A Minibinder for a DUF2691 Family Protein

The target is a DUF2691 family protein from Paenibacillaceae, or possibly one domain of it. Its binding site spans strands and loops, and the binder is a helical protein of 65 residues. All structures and binding outcomes described here are computed rather than measured.

Target sequence: MKRGIQFQIPNEYGSFLGEILKPIKIADYDWFVGGEESYVVVENSLGDSLFPDRVMGMAGEELQQMIDGNNYYLIFANLKAYPRGATIIDIETYEDYAESECRLALLVIDSSYVAVYIKDAEKREEMLEHIKRLGYEALHYITDDNDVRTKLSVW

Starting binder sequence: SVDLRLYEGAFDFLENKLSTPDEVERAFRAFVRAQRASDLSIPDQIEVLARGARRLRRAYQRAAQ

The predicted pose of the binder on its target:
């Protein structure tokens, strides 16, 4: 079964999260934010951390402003979308994710590898077509057979 | 344009000398702070950081076993 997609972004700064998540109504969700190793870029300088320390329930409106309002360099990022008002948990494995209320998990790893897990099949296909149009490299499905991740995290 | 050989000591430390996940995370954050304070251009900083991130993730996985 298909779990999500993975692809590679260039090792550059920009607004990649805003571009990647464009098909997603970010403000309709509450978000787990676990990835701390991404940095705002201001005037040709790496600035402060893009994300606060781990957050168990960031409002989607706040996340939207952060990822659209900045240029940033992504090293590690860990974002998980939940329906508003859902109990947000610390998801450790794909099995935890699959049994949870979480709808989408986005991981950025080693500044270039992106994995996006999406439960809704139509939204997953929409994301695939969106990433294809953006022209990012090495785009393919994550499936039950090819997913080598032991944890649903950047580590 | 940046000579990554100048960073081999730091990369080796990140990858091989730390024993706990917390030590690895703290060391990487210190490494990032050092690059932010350097006189390297941003493209050179991110080349160094990308290499360090690959070393960090391997070290973290080893320490967490």

On the target, the site includes Tyr39, Leu46, Gly47 and Tyr73 in strands, and Asn11, Glu12, Tyr13, Glu37, Ile75, Phe76, Asp110 and Trp155 in loops. The binder meets this surface with its second and third helices. Each mutant is made from, and compared with, the best design so far, which we call the parent.

In helix 3, binder Ile46 rests against target Glu12 and Tyr73 and makes backbone hydrogen bonds to Asn11 and Tyr73. What is the expected binding outcome of Ile46 to Met?

Prediction: Likely improved relative to the start. Methionine keeps those contacts and also reaches target Tyr13, perhaps because its longer, unbranched chain adapts better to the space beside the two tyrosines. This mutant becomes the parent.

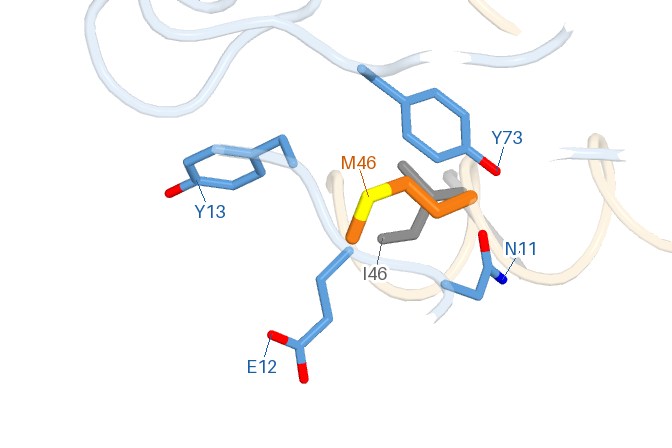
Ile46 to Met beside target Asn11, Glu12, Tyr13 and Tyr73, with the old side chain in gray, the new one in orange and target residues in blue. In every panel, a dashed line is a polar contact in that particular model; some don't hold up in repeat predictions, and the text doesn't count them.

Binder Met46 now lies against target Glu12, Tyr13 and Tyr73. Does Met46 to Tyr give better affinity than the parent has?

Prediction: No, much poorer affinity. Tyrosine retains the contacts and adds target Leu46, but binder Phe28, Arg36 and Ile42 lose their packing against target Trp155, Tyr39 and Tyr13, respectively. Accommodating its polar hydroxyl may unsettle the rest of the interface. Met46 stays.

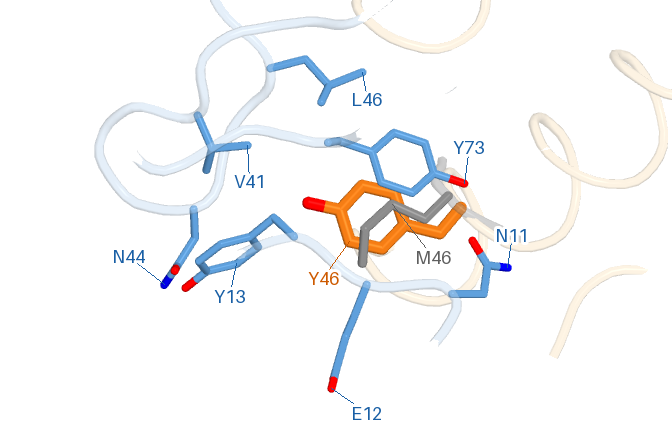
Met46 to Tyr, with target residues including Glu12, Tyr13, Leu46 and Tyr73.

In helix 2, binder Arg36 lies along target Tyr39 and Leu46 and hydrogen bonds to the backbone of Gly47. Is Arg36 to Pro likely to make the binder stickier toward the target?

Prediction: No, likely far less sticky. Proline makes no lasting contact, and binder Ile42 loses touch with target Val41 and Leu46. Losing arginine's interactions probably explains much of this, and proline may also strain the helix. We keep Arg36.

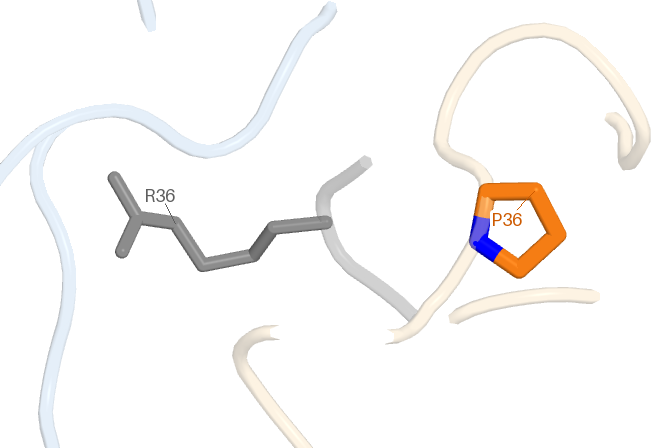
Arg36 to Pro, with the old binder laid onto the new pose and no target residue near enough to draw.

In the parent, binder Leu56 of helix 3 only grazes target Trp155. How is Leu56 to Ala expected to affect binding?

Prediction: Likely improved relative to the parent. Alanine packs against that tryptophan, although binder Ile42 gives up contact with target Val41 and Leu46. A small methyl group may let the helix settle against the broad indole ring more comfortably than leucine does. Ala56 joins Met46 in the parent.

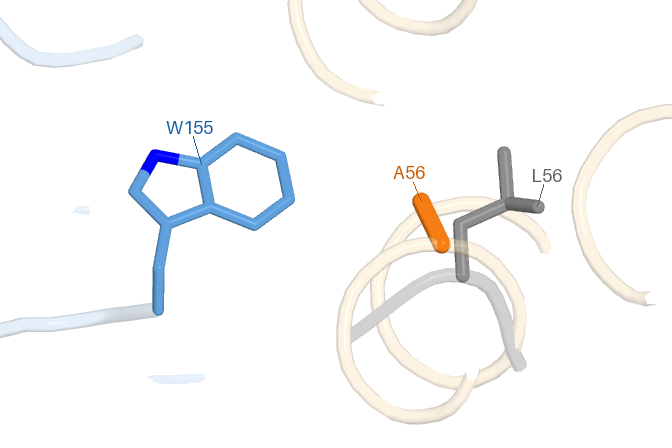
Leu56 to Ala beside target Trp155.

Binder Arg33, in helix 2, has no consistent partner on the target. Does Arg33 to Gln raise affinity?

Prediction: No, about equal affinity. Glutamine hydrogen bonds to target Tyr39, and binder Ile42 regains target Val41 and Leu46. An exposed hydrogen bond may earn little because it replaces bonds to water. The parent is unchanged.

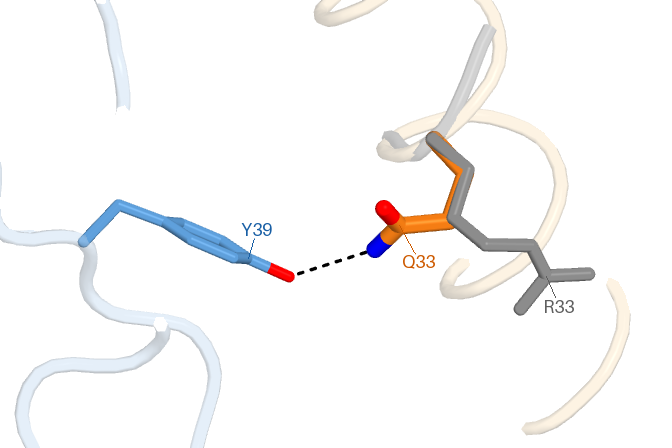
Arg33 to Gln beside target Tyr39.

Binder Glu47, in helix 3, just brushes target Asn11. Would Glu47 to Leu make the binder stickier?

Prediction: No, likely unchanged. Leucine meets the asparagine just as lightly, so its hydrophobic surface probably finds little to bury itself against. Glu47 remains.

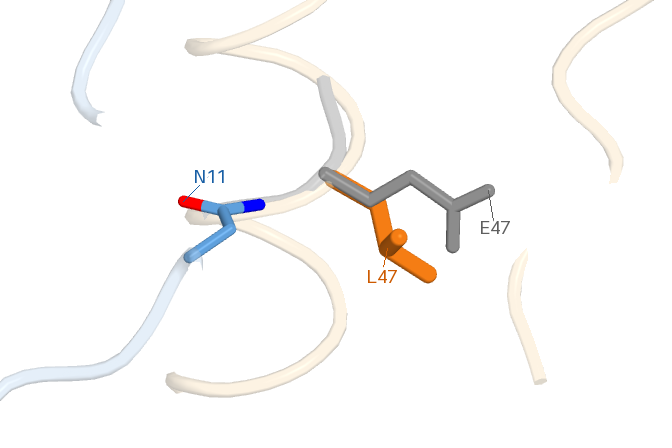
Glu47 to Leu near target Asn11.

Farther along helix 3, binder Arg54 leans on target Asp110. What should we expect of binding after Arg54 to Asn?

Prediction: Likely comparable to the parent. Asparagine hydrogen bonds to the aspartate, while binder Arg57 loses contact with target Phe76. This looks like an even trade, and the mutation is not carried forward.

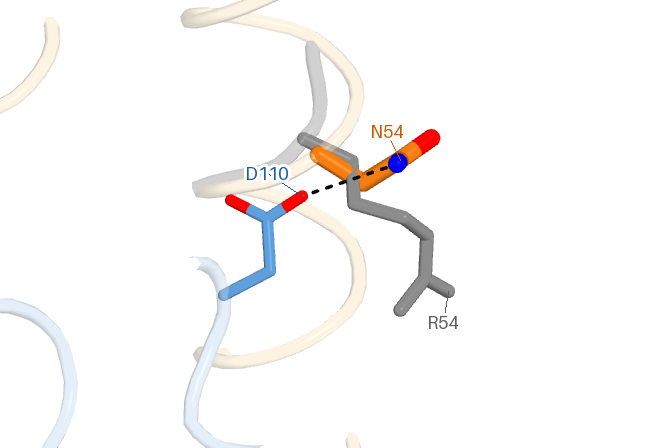
Arg54 to Asn beside target Asp110.

Binder Arg29, in helix 2, both packs against target Glu37 and forms a salt bridge with it. Does Arg29 to Lys give better affinity?

Prediction: No, about the same affinity. Lysine preserves the salt bridge without the packing, which suggests that either positive side chain can serve here. The parent keeps Arg29.

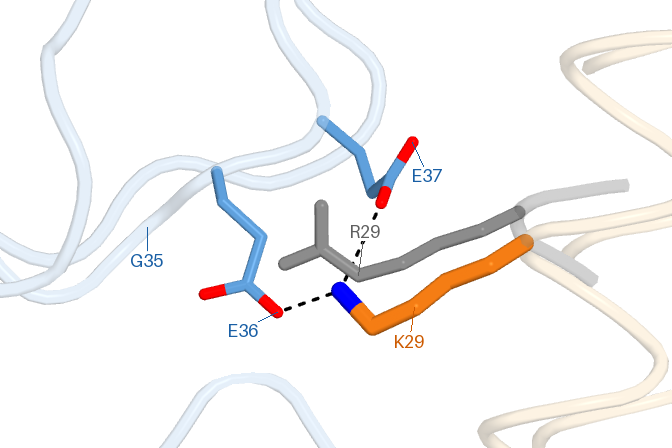
Arg29 to Lys near target Gly35, Glu36 and Glu37.

Return to binder Arg54, resting against target Asp110. Is the charge reversal Arg54 to Glu likely to make the binder stickier?

Prediction: No, likely no different. Glutamate scarcely reaches the aspartate, and binder Arg57 again loses target Phe76. The two acids may simply stay apart, and position 54 seems to depend little on charge. Arg54 stays.

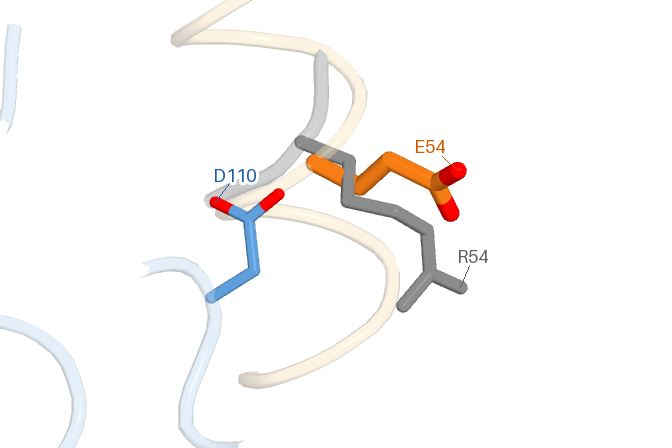
Arg54 to Glu near target Asp110.

Binder Ala56 sits against target Trp155. What is the expected binding outcome of Ala56 to Glu?

Prediction: Likely severely impaired relative to the parent. The mutant cannot be placed reliably on the target, so there are no new contacts to interpret. A longer, charged side chain plausibly fits poorly where a methyl group meets the indole. We keep Ala56.

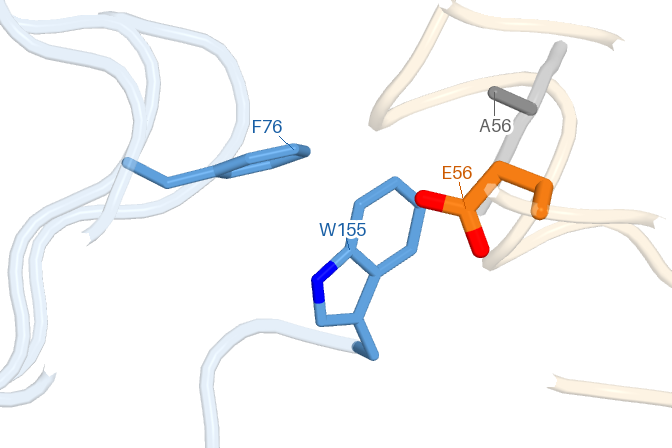
Ala56 to Glu laid onto the parent's pose, with target Phe76 and Trp155.

Binder Ala59, late in helix 3, makes no regular contact with the target. Does Ala59 to Gly give better affinity than the parent has?

Prediction: Yes, better affinity. Glycine makes no regular contact either, though distant binder Ile42 picks up target Val41 and Leu46. Glycine usually destabilizes helices, and the local contacts do not explain this result. Gly59 enters the parent alongside Met46 and Ala56.

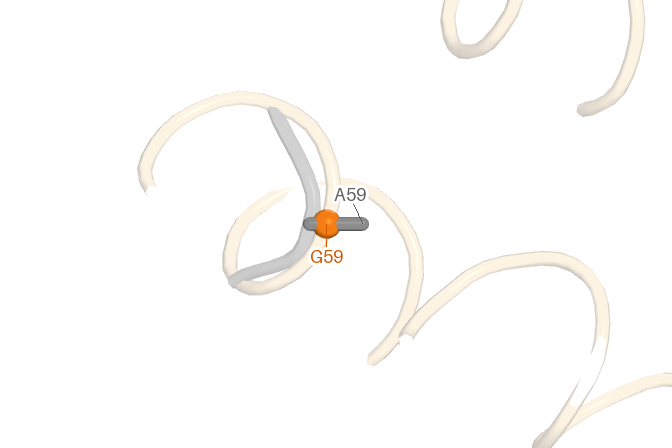
Ala59 to Gly, with no target residue near enough to draw.

Binder Met46 still nestles against target Glu12, Tyr13 and Tyr73. Is Met46 to Glu likely to make the binder stickier?

Prediction: No, likely much less sticky. No dependable bound arrangement emerges. Glutamate would presumably have to shed water beside the tyrosines while bringing its negative charge near target Glu12. Met46 is retained.

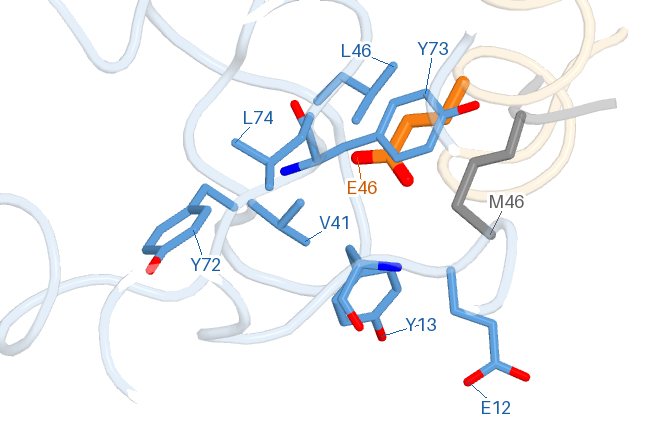
Met46 to Glu laid onto the parent's pose, with target residues including Glu12, Tyr13 and Tyr73.

Consider binder Arg36 again, stretching across target Tyr39 and Leu46 to the backbone of Gly47. How should binding respond to Arg36 to Ser?

Prediction: Likely greatly impaired. Serine holds no steady contact, and the binder shifts. Its Phe28 leaves target Glu37, Ile75 and Phe76, and its Glu25 approaches the like charge of target Glu37. Binder Arg29 finds target Tyr39 and binder Arg33 forms a salt bridge with target Asp48, but these apparently cannot replace the lost anchor. Arg36 stays.

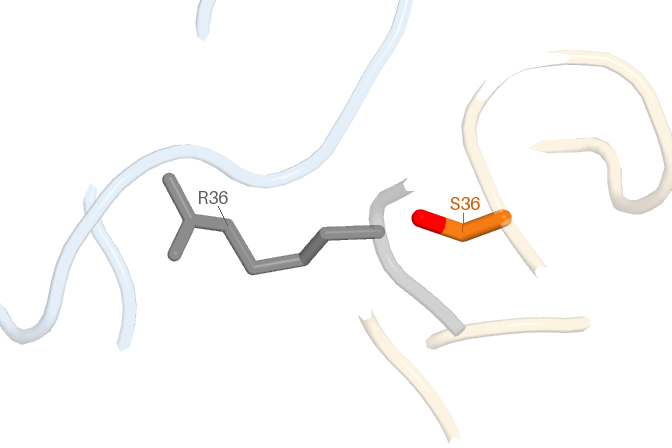
Arg36 to Ser, with the old binder laid onto the new pose and no target residue close enough to show.

Binder Glu25, in helix 2, lies against target Trp155. Does Glu25 to Lys improve affinity?

Prediction: No, about equal affinity. Lysine rests on the same ring, and binder Arg36 gains a salt bridge with target Asp48. The tryptophan contact probably relies on the hydrocarbon stem that both side chains offer. The parent keeps Glu25.

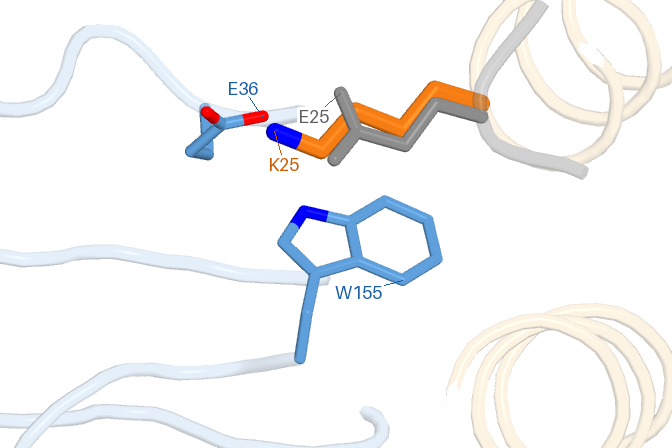
Glu25 to Lys near target Glu36 and Trp155.

Binder Ala53, in helix 3, touches target Phe76. Would Ala53 to Tyr make the binder stickier?

Prediction: No, likely far less sticky. Tyrosine contacts target Ile75, Phe76, Ile109, Asp110 and Trp155 and hydrogen bonds to the backbone of Val154. Meanwhile, binder Phe28 loses target Glu37, and binder Ile42 loses target Val41 and Leu46. The large ring may act as a wedge, touching many neighbors while spoiling the overall fit. Ala53 remains.

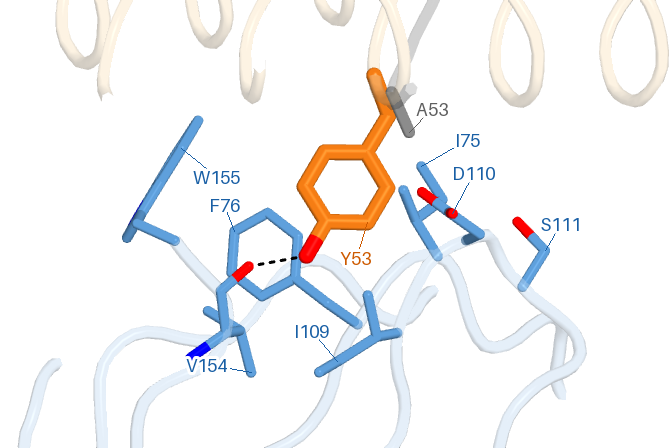
Ala53 to Tyr among target residues including Ile75, Phe76, Ile109, Asp110, Val154 and Trp155.

Take binder Met46 once more, with its target neighbors Glu12, Tyr13 and Tyr73. What binding outcome do we expect from Met46 to Phe?

Prediction: Likely comparable to the parent. Phenylalanine keeps those neighbors and the backbone hydrogen bonds, and adds packing with target Asn11 and Leu46, while binder Ile42 loses target Tyr13, Val41 and Ser45. Since this ring is tolerated, tyrosine's difficulty probably lies in its hydroxyl. Met46 stays in the parent.

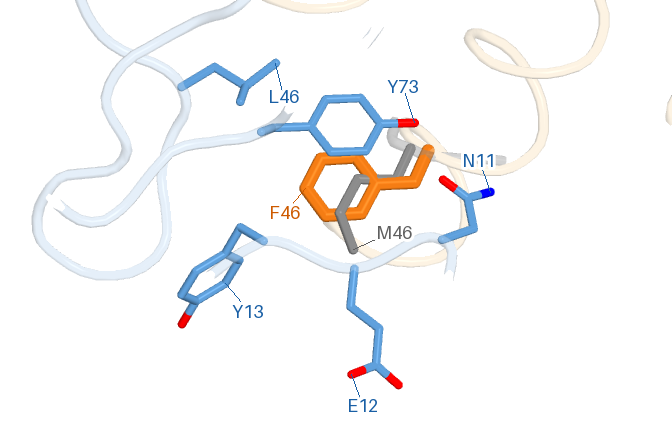
Met46 to Phe beside target Asn11, Glu12, Tyr13, Leu46 and Tyr73.

Binder Arg36 combines packing against target Tyr39 and Leu46 with its hydrogen bond to Gly47. Does Arg36 to Ile give better affinity?

Prediction: No, much poorer affinity. The mutant has no trustworthy placement on the target. Isoleucine offers hydrophobic surface but, like proline and serine, lacks the long reach and hydrogen-bonding guanidinium tip that seem to suit this position. We keep Arg36.

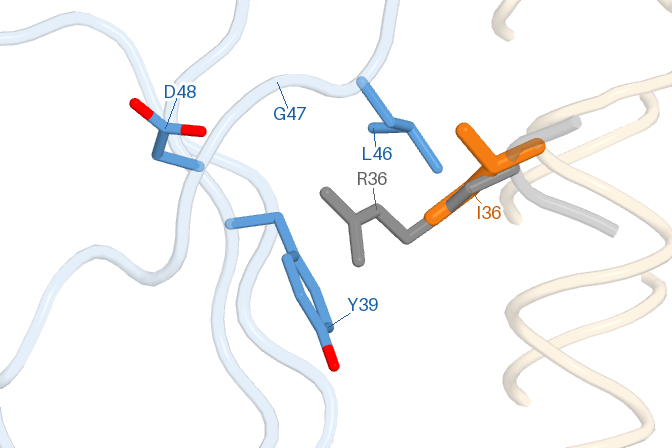
Arg36 to Ile laid onto the parent's pose, with target Tyr39, Leu46, Gly47 and Asp48.

Back in helix 3, binder Ala53 meets target Phe76. Is Ala53 to His likely to make the binder stickier?

Prediction: No, likely less sticky. Histidine touches much the same patch as tyrosine and hydrogen bonds to target Asp110 and the Val154 backbone. Despite some gains elsewhere, binder Phe28 and Ile42 lose the same contacts as they do with tyrosine. Crowding is again a plausible cause, and the smaller ring carries the smaller penalty. Ala53 is retained.

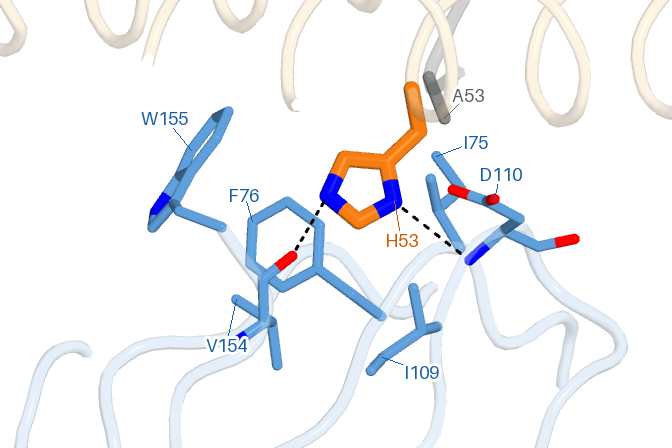
Ala53 to His among target Ile75, Phe76, Ile109, Asp110, Val154 and Trp155.

Binder Glu47 still makes only glancing contact with target Asn11. What is the expected effect of Glu47 to Ala on binding?

Prediction: Likely comparable to the parent. Alanine's contact is equally faint, suggesting, as leucine does, that this side chain contributes little to the interface. The parent stands.

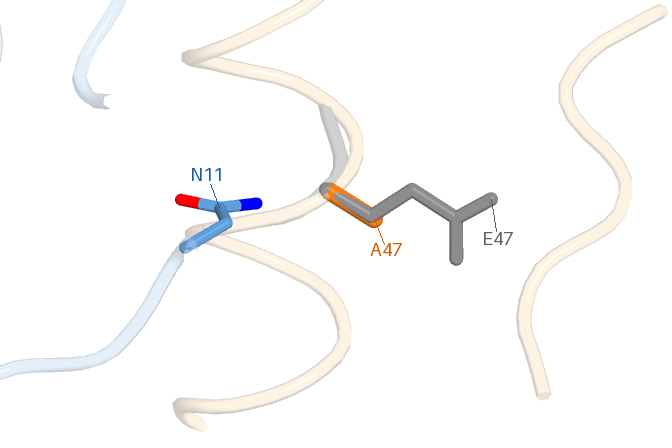
Glu47 to Ala near target Asn11.

The best design in the series carries Ile46 to Met, Leu56 to Ala and Ala59 to Gly. It is predicted to bind far better than the start, and its interface is modelled with confidence.

Final binder sequence: SVDLRLYEGAFDFLENKLSTPDEVERAFRAFVRAQRASDLSIPDQMEVLARGARRARRGYQRAAQ

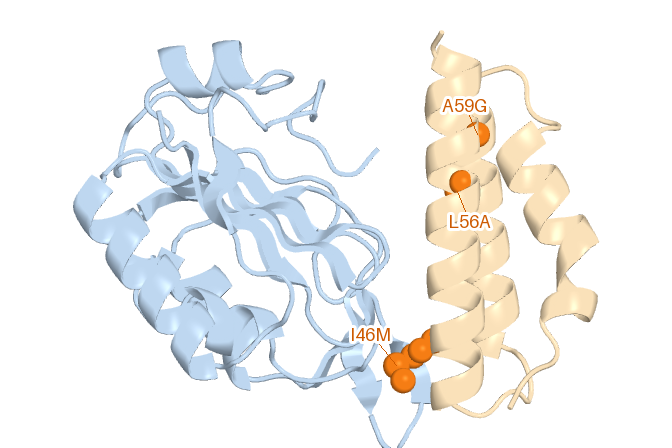
The whole final complex, with the target in pale blue, the binder in pale orange and side chains that differ from the start as orange spheres.

What, then, does this target want from a binder? The predictions favor arginine at binder position 36, lying along target Tyr39 and Leu46 and reaching the backbone of Gly47. At binder position 46 they favor a sizable nonpolar side chain, methionine or phenylalanine, against target Tyr13 and Tyr73. At binder positions 53 and 56 they favor small alanines, facing target Phe76 and Trp155. Glycine is preferred to alanine at binder position 59, for reasons that remain unclear.

The modelled interface also uses binder Phe28, Val32, Ile42, Leu49 and Tyr60 for packing, and binder Arg57 for a salt bridge with target Asp110, although no mutant tests these. Arginine and lysine serve equally at binder position 29, opposite target Glu37, and binder positions 25, 33, 47 and 54 tolerate the substitutions tried.

Within the binder, the predictions argue against proline, serine or isoleucine at 36, tyrosine or glutamate at 46, bulky rings at 53 and glutamate at 56. They favor side chains that fit the available space and leave both helices well seated, even when a larger residue would touch more of the target.